Biochemist: How does a nanobody grip a surface that mixes greasy side chains with acids and exposed backbone? That is the problem posed by this soluble ligand binding domain-containing protein from Geoalkalibacter.

The target sequence is: MNARQGVLLLIGTILTFLLLNQGRLLFSVQELPAPAPAPSSQIIVEIAAGVPRPGIYQFSDGLLWPAVISLTDLDCVRSAQQSSFPDASVANGQRLAFSCNSLNKLEVETSWMSAAHRMALGVSLHPDRMSLDDWQALPGIGPRLAERIEQDRQLNGDFERIDRLRRVKGIGAGRISQWRKFFLK

The starting nanobody is: QVQLQESGGGLVQAGGSLRLSCTVSGRTSSTHVMGWFRQAAGKGREFVAAMYWNINYTYHTDSVKGRFTISKDSAKNTMYLQMNSLKPEDTAVYYCAHQSLLYNPRTEEYYDNWGQGTQVTVSS

Modelled complex:
Amino acid sequence: MNARQGVLLLIGTILTFLLLNQGRLLFSVQELPAPAPAPSSQIIVEIAAGVPRPGIYQFSDGLLWPAVISLTDLDCVRSAQQSSFPDASVANGQRLAFSCNSLNKLEVETSWMSAAHRMALGVSLHPDRMSLDDWQALPGIGPRLAERIEQDRQLNGDFERIDRLRRVKGIGAGRISQWRKFFLK
Amino acid sequence: QVQLQESGGGLVQAGGSLRLSCTVSGRTSSTHVMGWFRQAAGKGREFVAAMYWNINYTYHTDSVKGRFTISKDSAKNTMYLQMNSLKPEDTAVYYCAHQSLLYNPRTEEYYDNWGQGTQVTVSS
């Protein structure tokens, strides 16, 4: 057996652990197969205040709804049967507000993280998941243009993709090209 | 760091029952996943059952559903696998495992702490 190979694995293990809170040292960037090596699909969700550990959570590969429920760590979750949990899927960029209702059952309200947070975290925007304030996070959009965008969506239906914003007065190909980097589709 | 100790393995006749135990020591949070895996001779390690520790949510592989039940005793920091209606193909070394990151409970690569294993042998 080669003692140098054993020592290299141990050193890699230690370095990974020292660089990261809970990471393994074999996960230093050179030698370590991570638990989910550099995941190609990440899900970032925000858990709103009202639970012991609110905040923004990044999951790689295999985020499951029960894992999100476990993170809430609320009293109504600990005593409940599996069948009583709300049924939901988790999408990248969602904001989840959990609470225990008066019947001691878990409730969830879903919304989207602010556009400013999604942009900072590299989560793509979607034109039909934008509040008035979210639109104003984009360059060149003030309150009046944001109102026009939302009024158009209410009257003429969802945009589905950023290019459809051309139908809004004041939005031309130049602005769409400028914004396209923040949207995927 | 978490340490895991399995017990309860042994030899049993087909149709019989065993209960495996996994005692957890070391610092853990309430939000973690515990699992059972098994490895038959000459085969890879496969998922058997798992649970999210702080909620009543469990998984079982299809071949053991209805026969095996995962459970816990939080006061004793002990996880159990009740194995009923045992078959010769259940013969394997059974491992308990722990992950702290709440990733997919069926996926072996996400478990960062493992027990040493306990042998279960089911004779026909």
């Amino acid at each position: 057996m080669n003692a140098r190979q054993g020592v290299l694995l141990l050193i890699g293990t230690i370095l990974t652990f020292l660089l990261l809170n809970q990471g393994r040292l074999l996960f230093s960037v050179q030698e370590l197969p991570a638990p989910a090596p550099a995941p190609s699909s990440q899900i970032i969700v925000e858990i709103a205040a009202g639970v012991p550990r609110p905040g923004i959570y990044q999951f790689s590969d295999g985020l499951l709804w029960p894992a999100v429920i476990s993170l809430t760590d609320l009293d109504c979750v600990r005593s409940a049967q599996q069948s009583s949990f709300p049924d939901a899927s988790v999408a990248n960029g969602q904001r989840l507000a959990f609470s225990c209702n008066s019947l001691n059952k878990l409730e969830v309200e879903t919304s989207w993280m602010s556009a400013a947070h999604r942009m900072a975290l590299g989560v793509s925007l979607h034109p039909d998941r934008m509040s008035l304030d979210d639109w104003q996070a984009l360059p060149g959009i003030g309150p009046r243009l944001a109102e026009r965008i939302e009024q158009d969506r209410q009257l003429n239906g969802d945009f589905e993709r950023i290019d459809r914003l051309r139908r809004v007065k004041g939005i031309g190909a130049g602005r769409i090209s400028q914004w396209r980097k923040f949207f995927l589709k | 760091q978490v340490q895991l100790q399995e017990s309860g393995g042994g030899l049993v006749q087909a149709g019989g029952s065993l209960r495996l135990s996994c005692t957890v020591s070391g610092r853990t949070s309430s939000t973690h996943v515990m699992g059972w895996f098994r490895q038959a001779a000459g085969k890879g390690r496969e998922f058997v059952a798992a649970m999210y520790w702080n909620i009543n949510y469990t998984y079982h592989t299809d071949s053991v559903k209805g026969r095996f039940t995962i459970s816990k005793d939080s006061a004793k920091n002990t996880m159990y696998l009740q194995m009923n209606s045992l078959k010769p193909e259940d013969t394997a070394v059974y491992y308990c495992a722990h992950q702290s990151l709440l990733y997919n409970p069926r996926t072996e690569e996400y478990y960062d702490n493992w027990g040493q294993g306990t042998q279960v042998t089911v004779s026909s």

Structural biologist: Every structure and outcome here is computed, not measured. Numbering runs sequentially along each chain, not by an antibody scheme. Each round edits the template, the best binder so far.

Biochemist: What comes of asparagine 104 to aspartate and glutamate 109 to arginine, in CDR3?

Structural biologist: Predicted affinity is higher, and both enter the template. Binder Asp104 rests against target Leu64, which asparagine only grazed, while position 109 loses its faint touch on target Pro35. Neither edit can be credited alone.

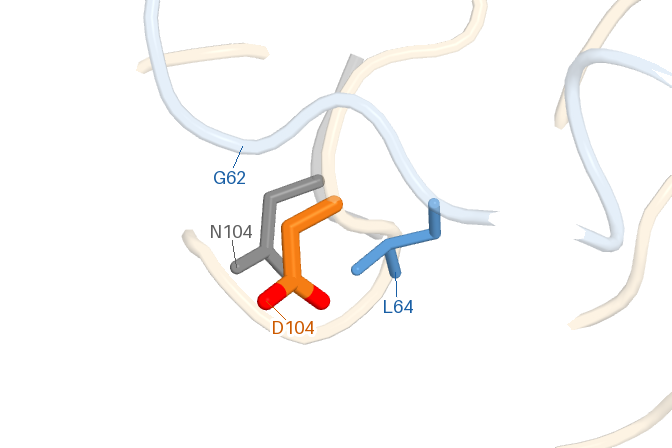
Asparagine 104 to aspartate near target Gly62 and Leu64, with the old side chain gray, the new orange and target residues blue. Only one of the repeated predictions is pictured each time, with dashes for its possible hydrogen bonds; the text follows the consensus of the predictions, so the two can differ.

Biochemist: Serine 30 to phenylalanine in CDR1, with isoleucine 55 to tyrosine and tyrosine 57 to isoleucine in CDR2?

Structural biologist: Predicted affinity is far lower, with no reliable pose. The original CDR2 pair covers target Pro66 and Phe85, so swapping their shapes may spoil a hydrophobic fit.

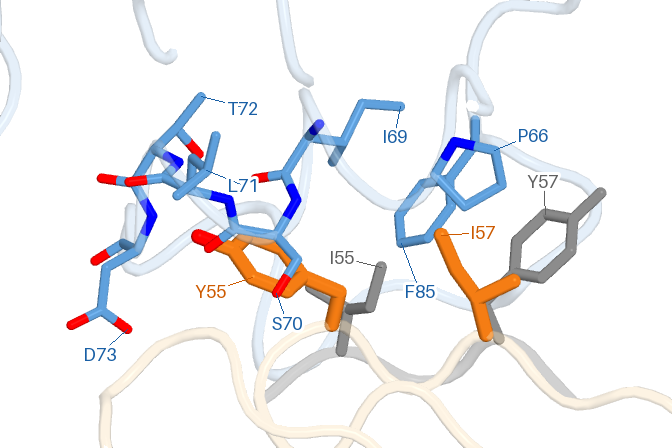
Isoleucine 55 to tyrosine and tyrosine 57 to isoleucine, overlaid on the earlier pose near target Pro66 and Phe85.

Biochemist: Asparagine 56 to valine, tyrosine 57 to methionine and tyrosine 59 to tryptophan?

Structural biologist: Much lower predicted affinity, and the binder's placement is uncertain. Valine cannot reproduce asparagine's side-chain hydrogen bond to the target's Ala80 backbone, which may contribute.

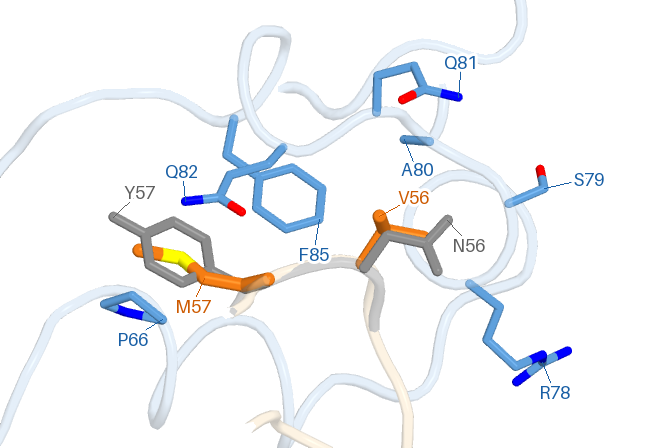
Asparagine 56 to valine and tyrosine 57 to methionine, overlaid on the earlier pose near target Ala80 and Gln82.

Biochemist: Tyrosine 57 to tryptophan, threonine 58 to serine and tyrosine 103 to glycine?

Structural biologist: Predicted affinity rises, making this the template. The larger ring keeps target Pro66, Gln82 and Phe85 and reaches Asp87. Serine preserves a backbone bond to target Gln82, while glycine gives up a hydrogen bond to target Ser60. The pose shifts too, blurring the credit.

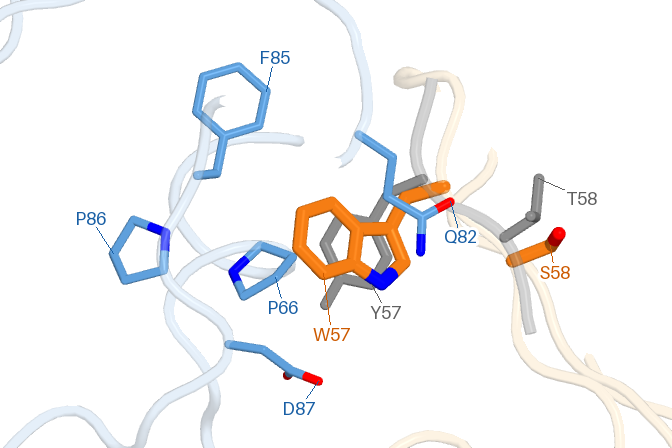
Tyrosine 57 to tryptophan and threonine 58 to serine beside target Pro66, Gln82 and Phe85.

Biochemist: Tyrosine 59 to glutamate, glycine 103 to serine and aspartate 104 to glutamate?

Structural biologist: Predicted affinity falls steeply. Both CDR3 positions gain contacts, but position 59 loses its hydrogen bond to target Asp87, which plausibly repels a glutamate.

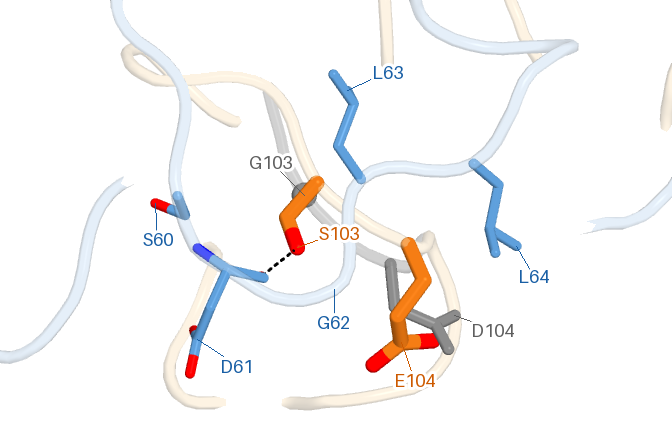
Glycine 103 to serine and aspartate 104 to glutamate near target Asp61, Gly62 and Leu64.

Biochemist: Leucine 101 to threonine and aspartate 104 to asparagine?

Structural biologist: Far lower predicted affinity results. Leucine, in CDR3, spans target Gln42, Gln58 and Phe59, whereas the shorter threonine keeps only Phe59. Asparagine lets go of target Leu64, so lost packing is a likely cause.

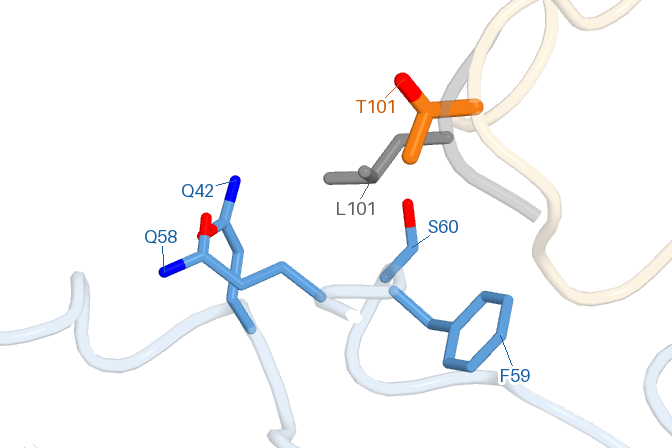
Leucine 101 to threonine beside target Gln42, Gln58 and Phe59.

Biochemist: In CDR1, threonine 31 to histidine and histidine 32 to tyrosine?

Structural biologist: Predicted affinity is essentially unchanged, and the template stays. Contact with target Leu71 passes from binder position 32 to 31, apparently an even trade.

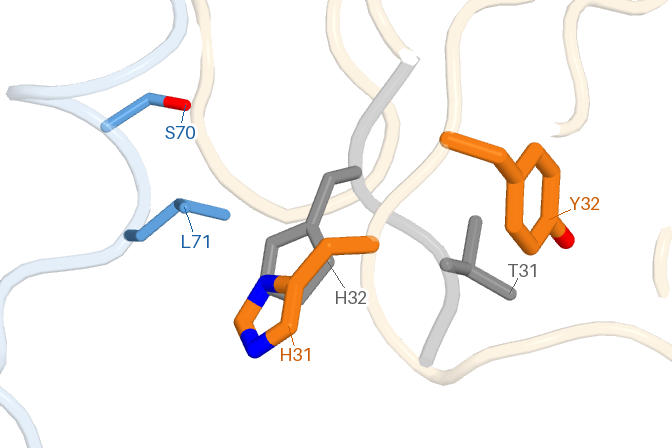
Threonine 31 to histidine and histidine 32 to tyrosine near target Ser70 and Leu71.

Biochemist: Tyrosine 52 to leucine, aspartate 104 to asparagine and arginine 106 to glutamine?

Structural biologist: This round is much lower in predicted affinity. In a shifted pose, the CDR2 leucine retains target Pro66 and Ala67 but misses Ser70. Asparagine again loses target Leu64, and glutamine finds no steady partner.

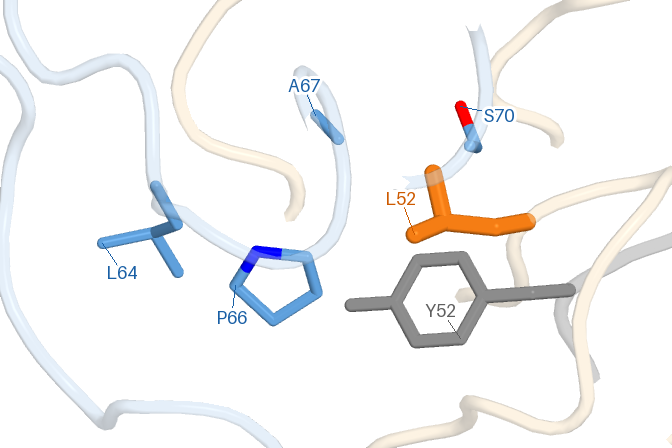
Tyrosine 52 to leucine beside target Pro66, Ala67 and Ser70.

Biochemist: Leucine 101 to valine, aspartate 104 to valine and proline 105 to lysine?

Structural biologist: Predicted affinity drops sharply, leaving no trustworthy pose. The template's loop bonds through its backbone to target Ser60 and Gly62, and adding branched valines while removing proline might distort it.

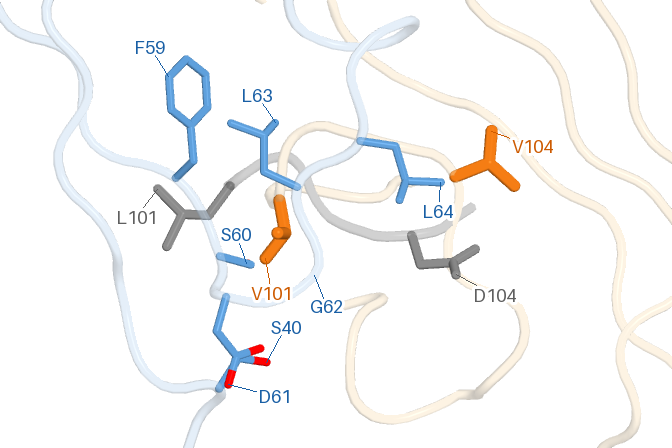
Leucine 101 to valine and aspartate 104 to valine, overlaid on the earlier pose near target Ser60 and Gly62.

Biochemist: Threonine 31 to histidine and histidine 32 to tyrosine again, plus aspartate 112 to glutamate?

Structural biologist: Predicted affinity is higher, and the template takes all three. Binder His31 meets target Leu71, and binder Leu101 now pairs backbone to backbone with target Ser60. Only Glu112, in CDR3, distinguishes this from the earlier neutral pair, yet it has no steady target contact, so its effect is presumably indirect.

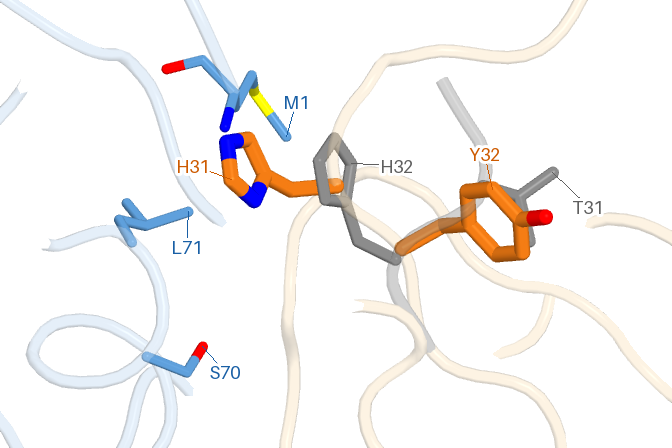
Threonine 31 to histidine and histidine 32 to tyrosine near target Leu71, with the old binder overlaid on the new pose.

Biochemist: Threonine 28 to phenylalanine, tyrosine 52 to asparagine and tyrosine 110 to proline?

Structural biologist: They lower predicted affinity greatly, and no dependable pose emerges. Binder Tyr110 hydrogen-bonds to target Asp61 and Gly62, while binder Tyr52 covers target Pro66 and Ala67. Losing both rings probably undermines both patches.

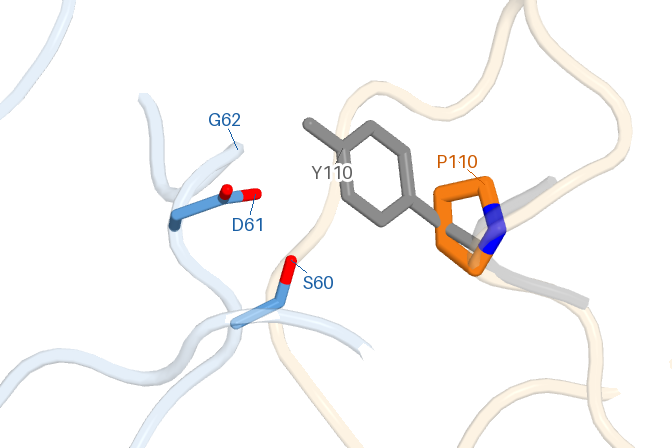
Tyrosine 110 to proline, overlaid on the earlier pose near target Ser60, Asp61 and Gly62.

Biochemist: Histidine 31 to threonine, serine 58 to threonine and glycine 103 to tyrosine?

Structural biologist: Predicted affinity is far lower with these reversions. Position 31 releases target Leu71, and the binder shifts, drawing its Trp57 off target Ser70 and Val77. The tyrosine adds bulk without firm contact.

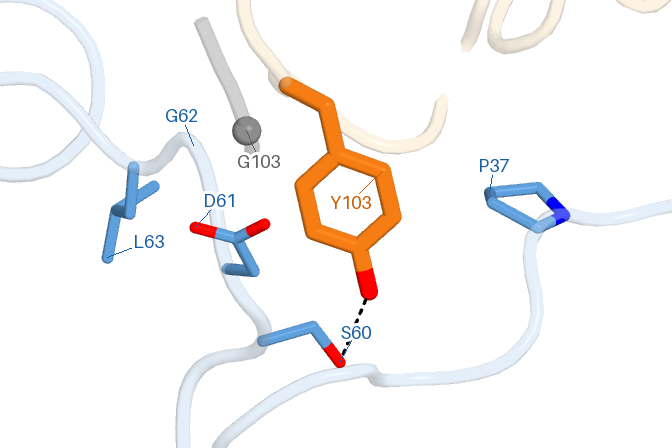
Glycine 103 to tyrosine near target Ser60, Asp61 and Gly62.

Biochemist: Tyrosine 52 to phenylalanine, leucine 101 to asparagine and tyrosine 110 to alanine?

Structural biologist: Predicted affinity goes down. Phenylalanine keeps target Pro66 and Ala67, so suspicion falls on CDR3, where asparagine merely brushes target Phe59 and alanine loses all of tyrosine's contacts.

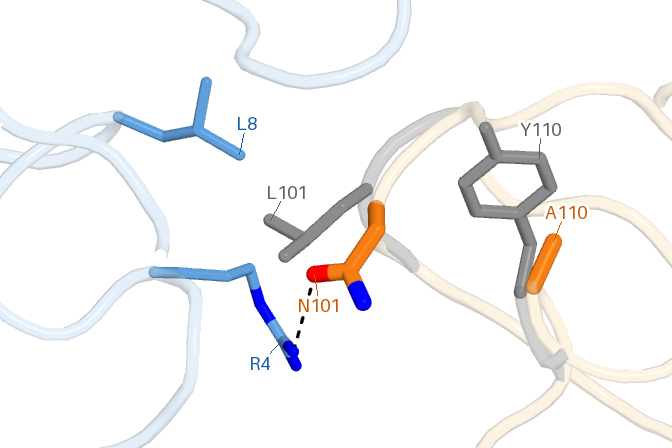
Leucine 101 to asparagine and tyrosine 110 to alanine, with target Arg4 and Leu8 and the old binder overlaid on the new pose.

Biochemist: Tyrosine 59 to tryptophan, glycine 103 to proline and aspartate 104 to glycine?

Structural biologist: Much lower predicted affinity, without a credible pose. Tryptophan lacks tyrosine's hydroxyl for bonding target Asp87, and the other edits may reshape the backbone facing target Gly62.

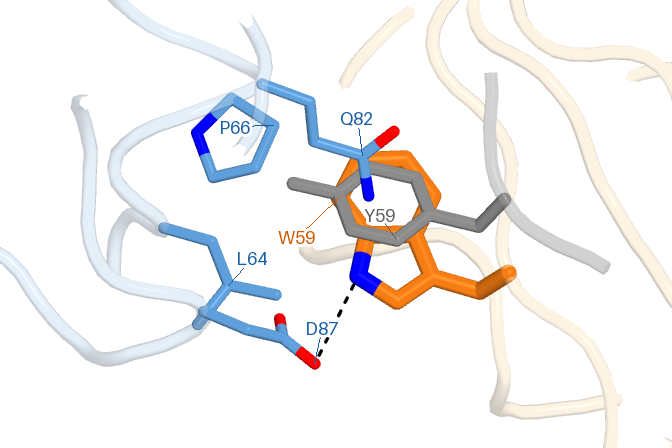
Tyrosine 59 to tryptophan near target Leu64 and Asp87.

Biochemist: Histidine 31 to valine, leucine 102 to phenylalanine and arginine 106 to tyrosine?

Structural biologist: The loss in predicted affinity is large. Phenylalanine adds target Ala67, but valine abandons target Leu71, and arginine's salt bridge to target Asp87 becomes an ordinary hydrogen bond, probably a poorer match for that acid.

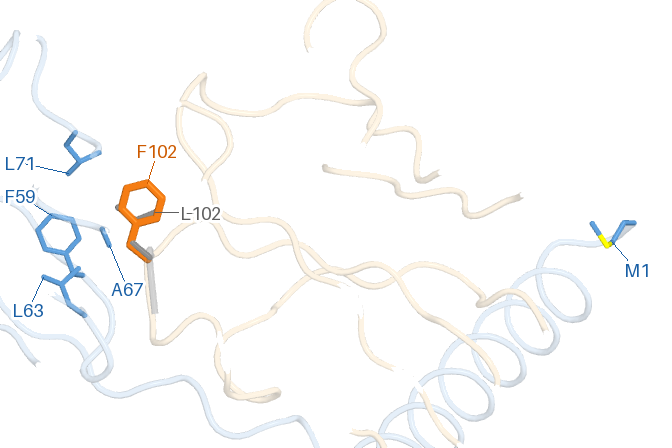
Leucine 102 to phenylalanine among target Phe59, Ala67 and Leu71.

Biochemist: Tryptophan 57 to tyrosine, serine 58 to threonine and aspartate 104 to asparagine?

Structural biologist: Predicted affinity is lower. The smaller ring misses target Ile69, Ser70 and Val77, and asparagine loses the backbone bond to target Gly62. Threonine's extra hydrogen bond to target Gln82 apparently cannot compensate.

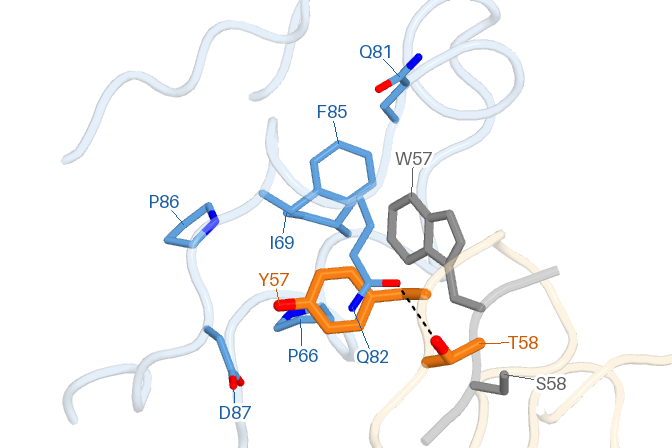
Tryptophan 57 to tyrosine and serine 58 to threonine near target Ile69, Gln82 and Phe85.

Biochemist: Tyrosine 52 to phenylalanine with glycine 103 to tyrosine?

Structural biologist: Predicted affinity plunges, and the pose is unresolved. Phenylalanine kept its contacts earlier, so binder Tyr103 seems the likelier misfit in this template, though neither edit is isolated.

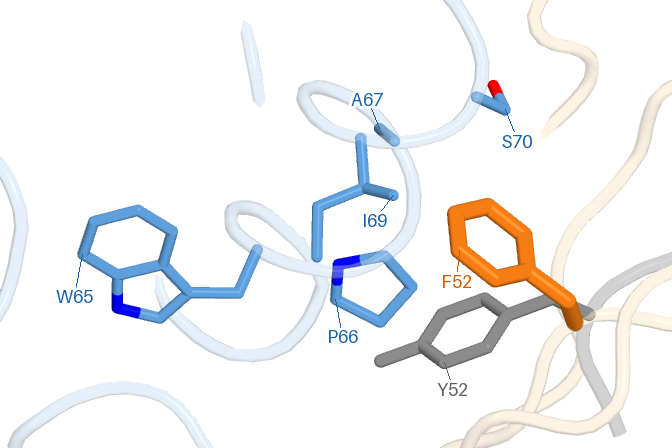
Tyrosine 52 to phenylalanine near target Pro66 and Ala67.

Biochemist: Tyrosine 52 to leucine, leucine 101 to arginine and leucine 102 to tyrosine?

Structural biologist: Predicted affinity comes out far lower. The binder shifts, position 52 loses target Ala67, and both CDR3 replacements leave target Phe59, whose ring probably suits leucines better than larger, more polar groups.

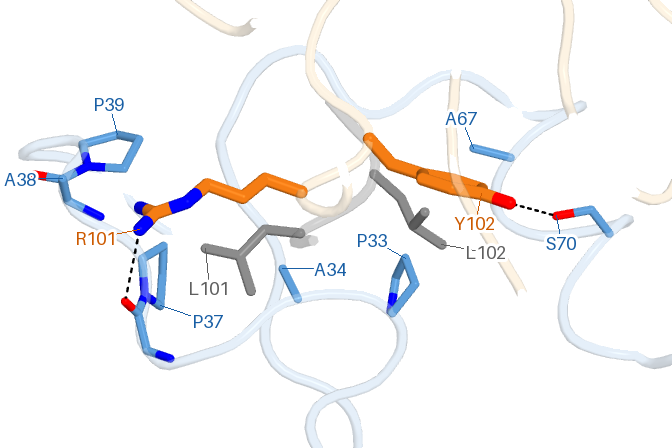
Leucine 101 to arginine and leucine 102 to tyrosine near target Ala34 and Ala67.

Biochemist: Which design is best overall?

Structural biologist: The template from round ten, with predicted affinity far above the start. It carries His31, Tyr32, Trp57, Ser58, Gly103, Asp104, Arg109 and Glu112.

Its sequence is: QVQLQESGGGLVQAGGSLRLSCTVSGRTSSHYVMGWFRQAAGKGREFVAAMYWNINWSYHTDSVKGRFTISKDSAKNTMYLQMNSLKPEDTAVYYCAHQSLLGDPRTERYYENWGQGTQVTVSS

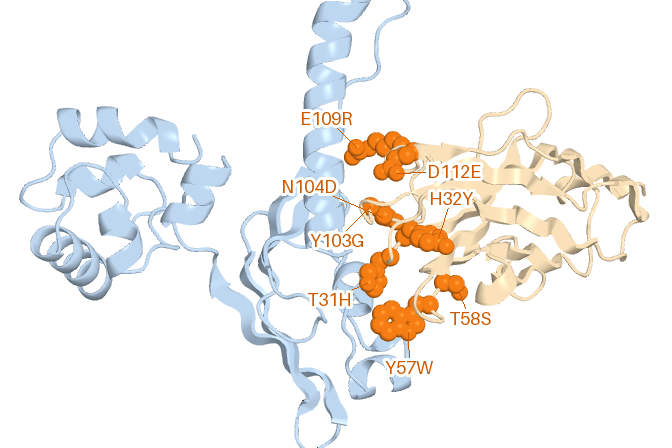
The final complex, with the target pale blue, the binder pale orange and side chains that differ from the start as orange spheres.

Biochemist: So what does this target want?

Structural biologist: The predictions favor aromatics in CDR2: Trp57 across the target's Pro66, Ile69, Val77 and Phe85, Tyr52 on its Pro66 and Ala67, and Tyr59 bonding its Asp87. In CDR3 they favor Leu101 and Leu102 against target Phe59, a small Gly103, and Asp104 and Tyr110 along the target loop around Gly62. Binder Arg106 and Arg109 answer target Asp87 and Asp61 with salt bridges, while binder His31 covers target Leu71.

They disfavor polar replacements for those leucines, removing the rings at binder positions 52 and 110, an acid at 59, bulk at 103 and asparagine at 104. Because the edits come in groups, each single-position preference remains an inference.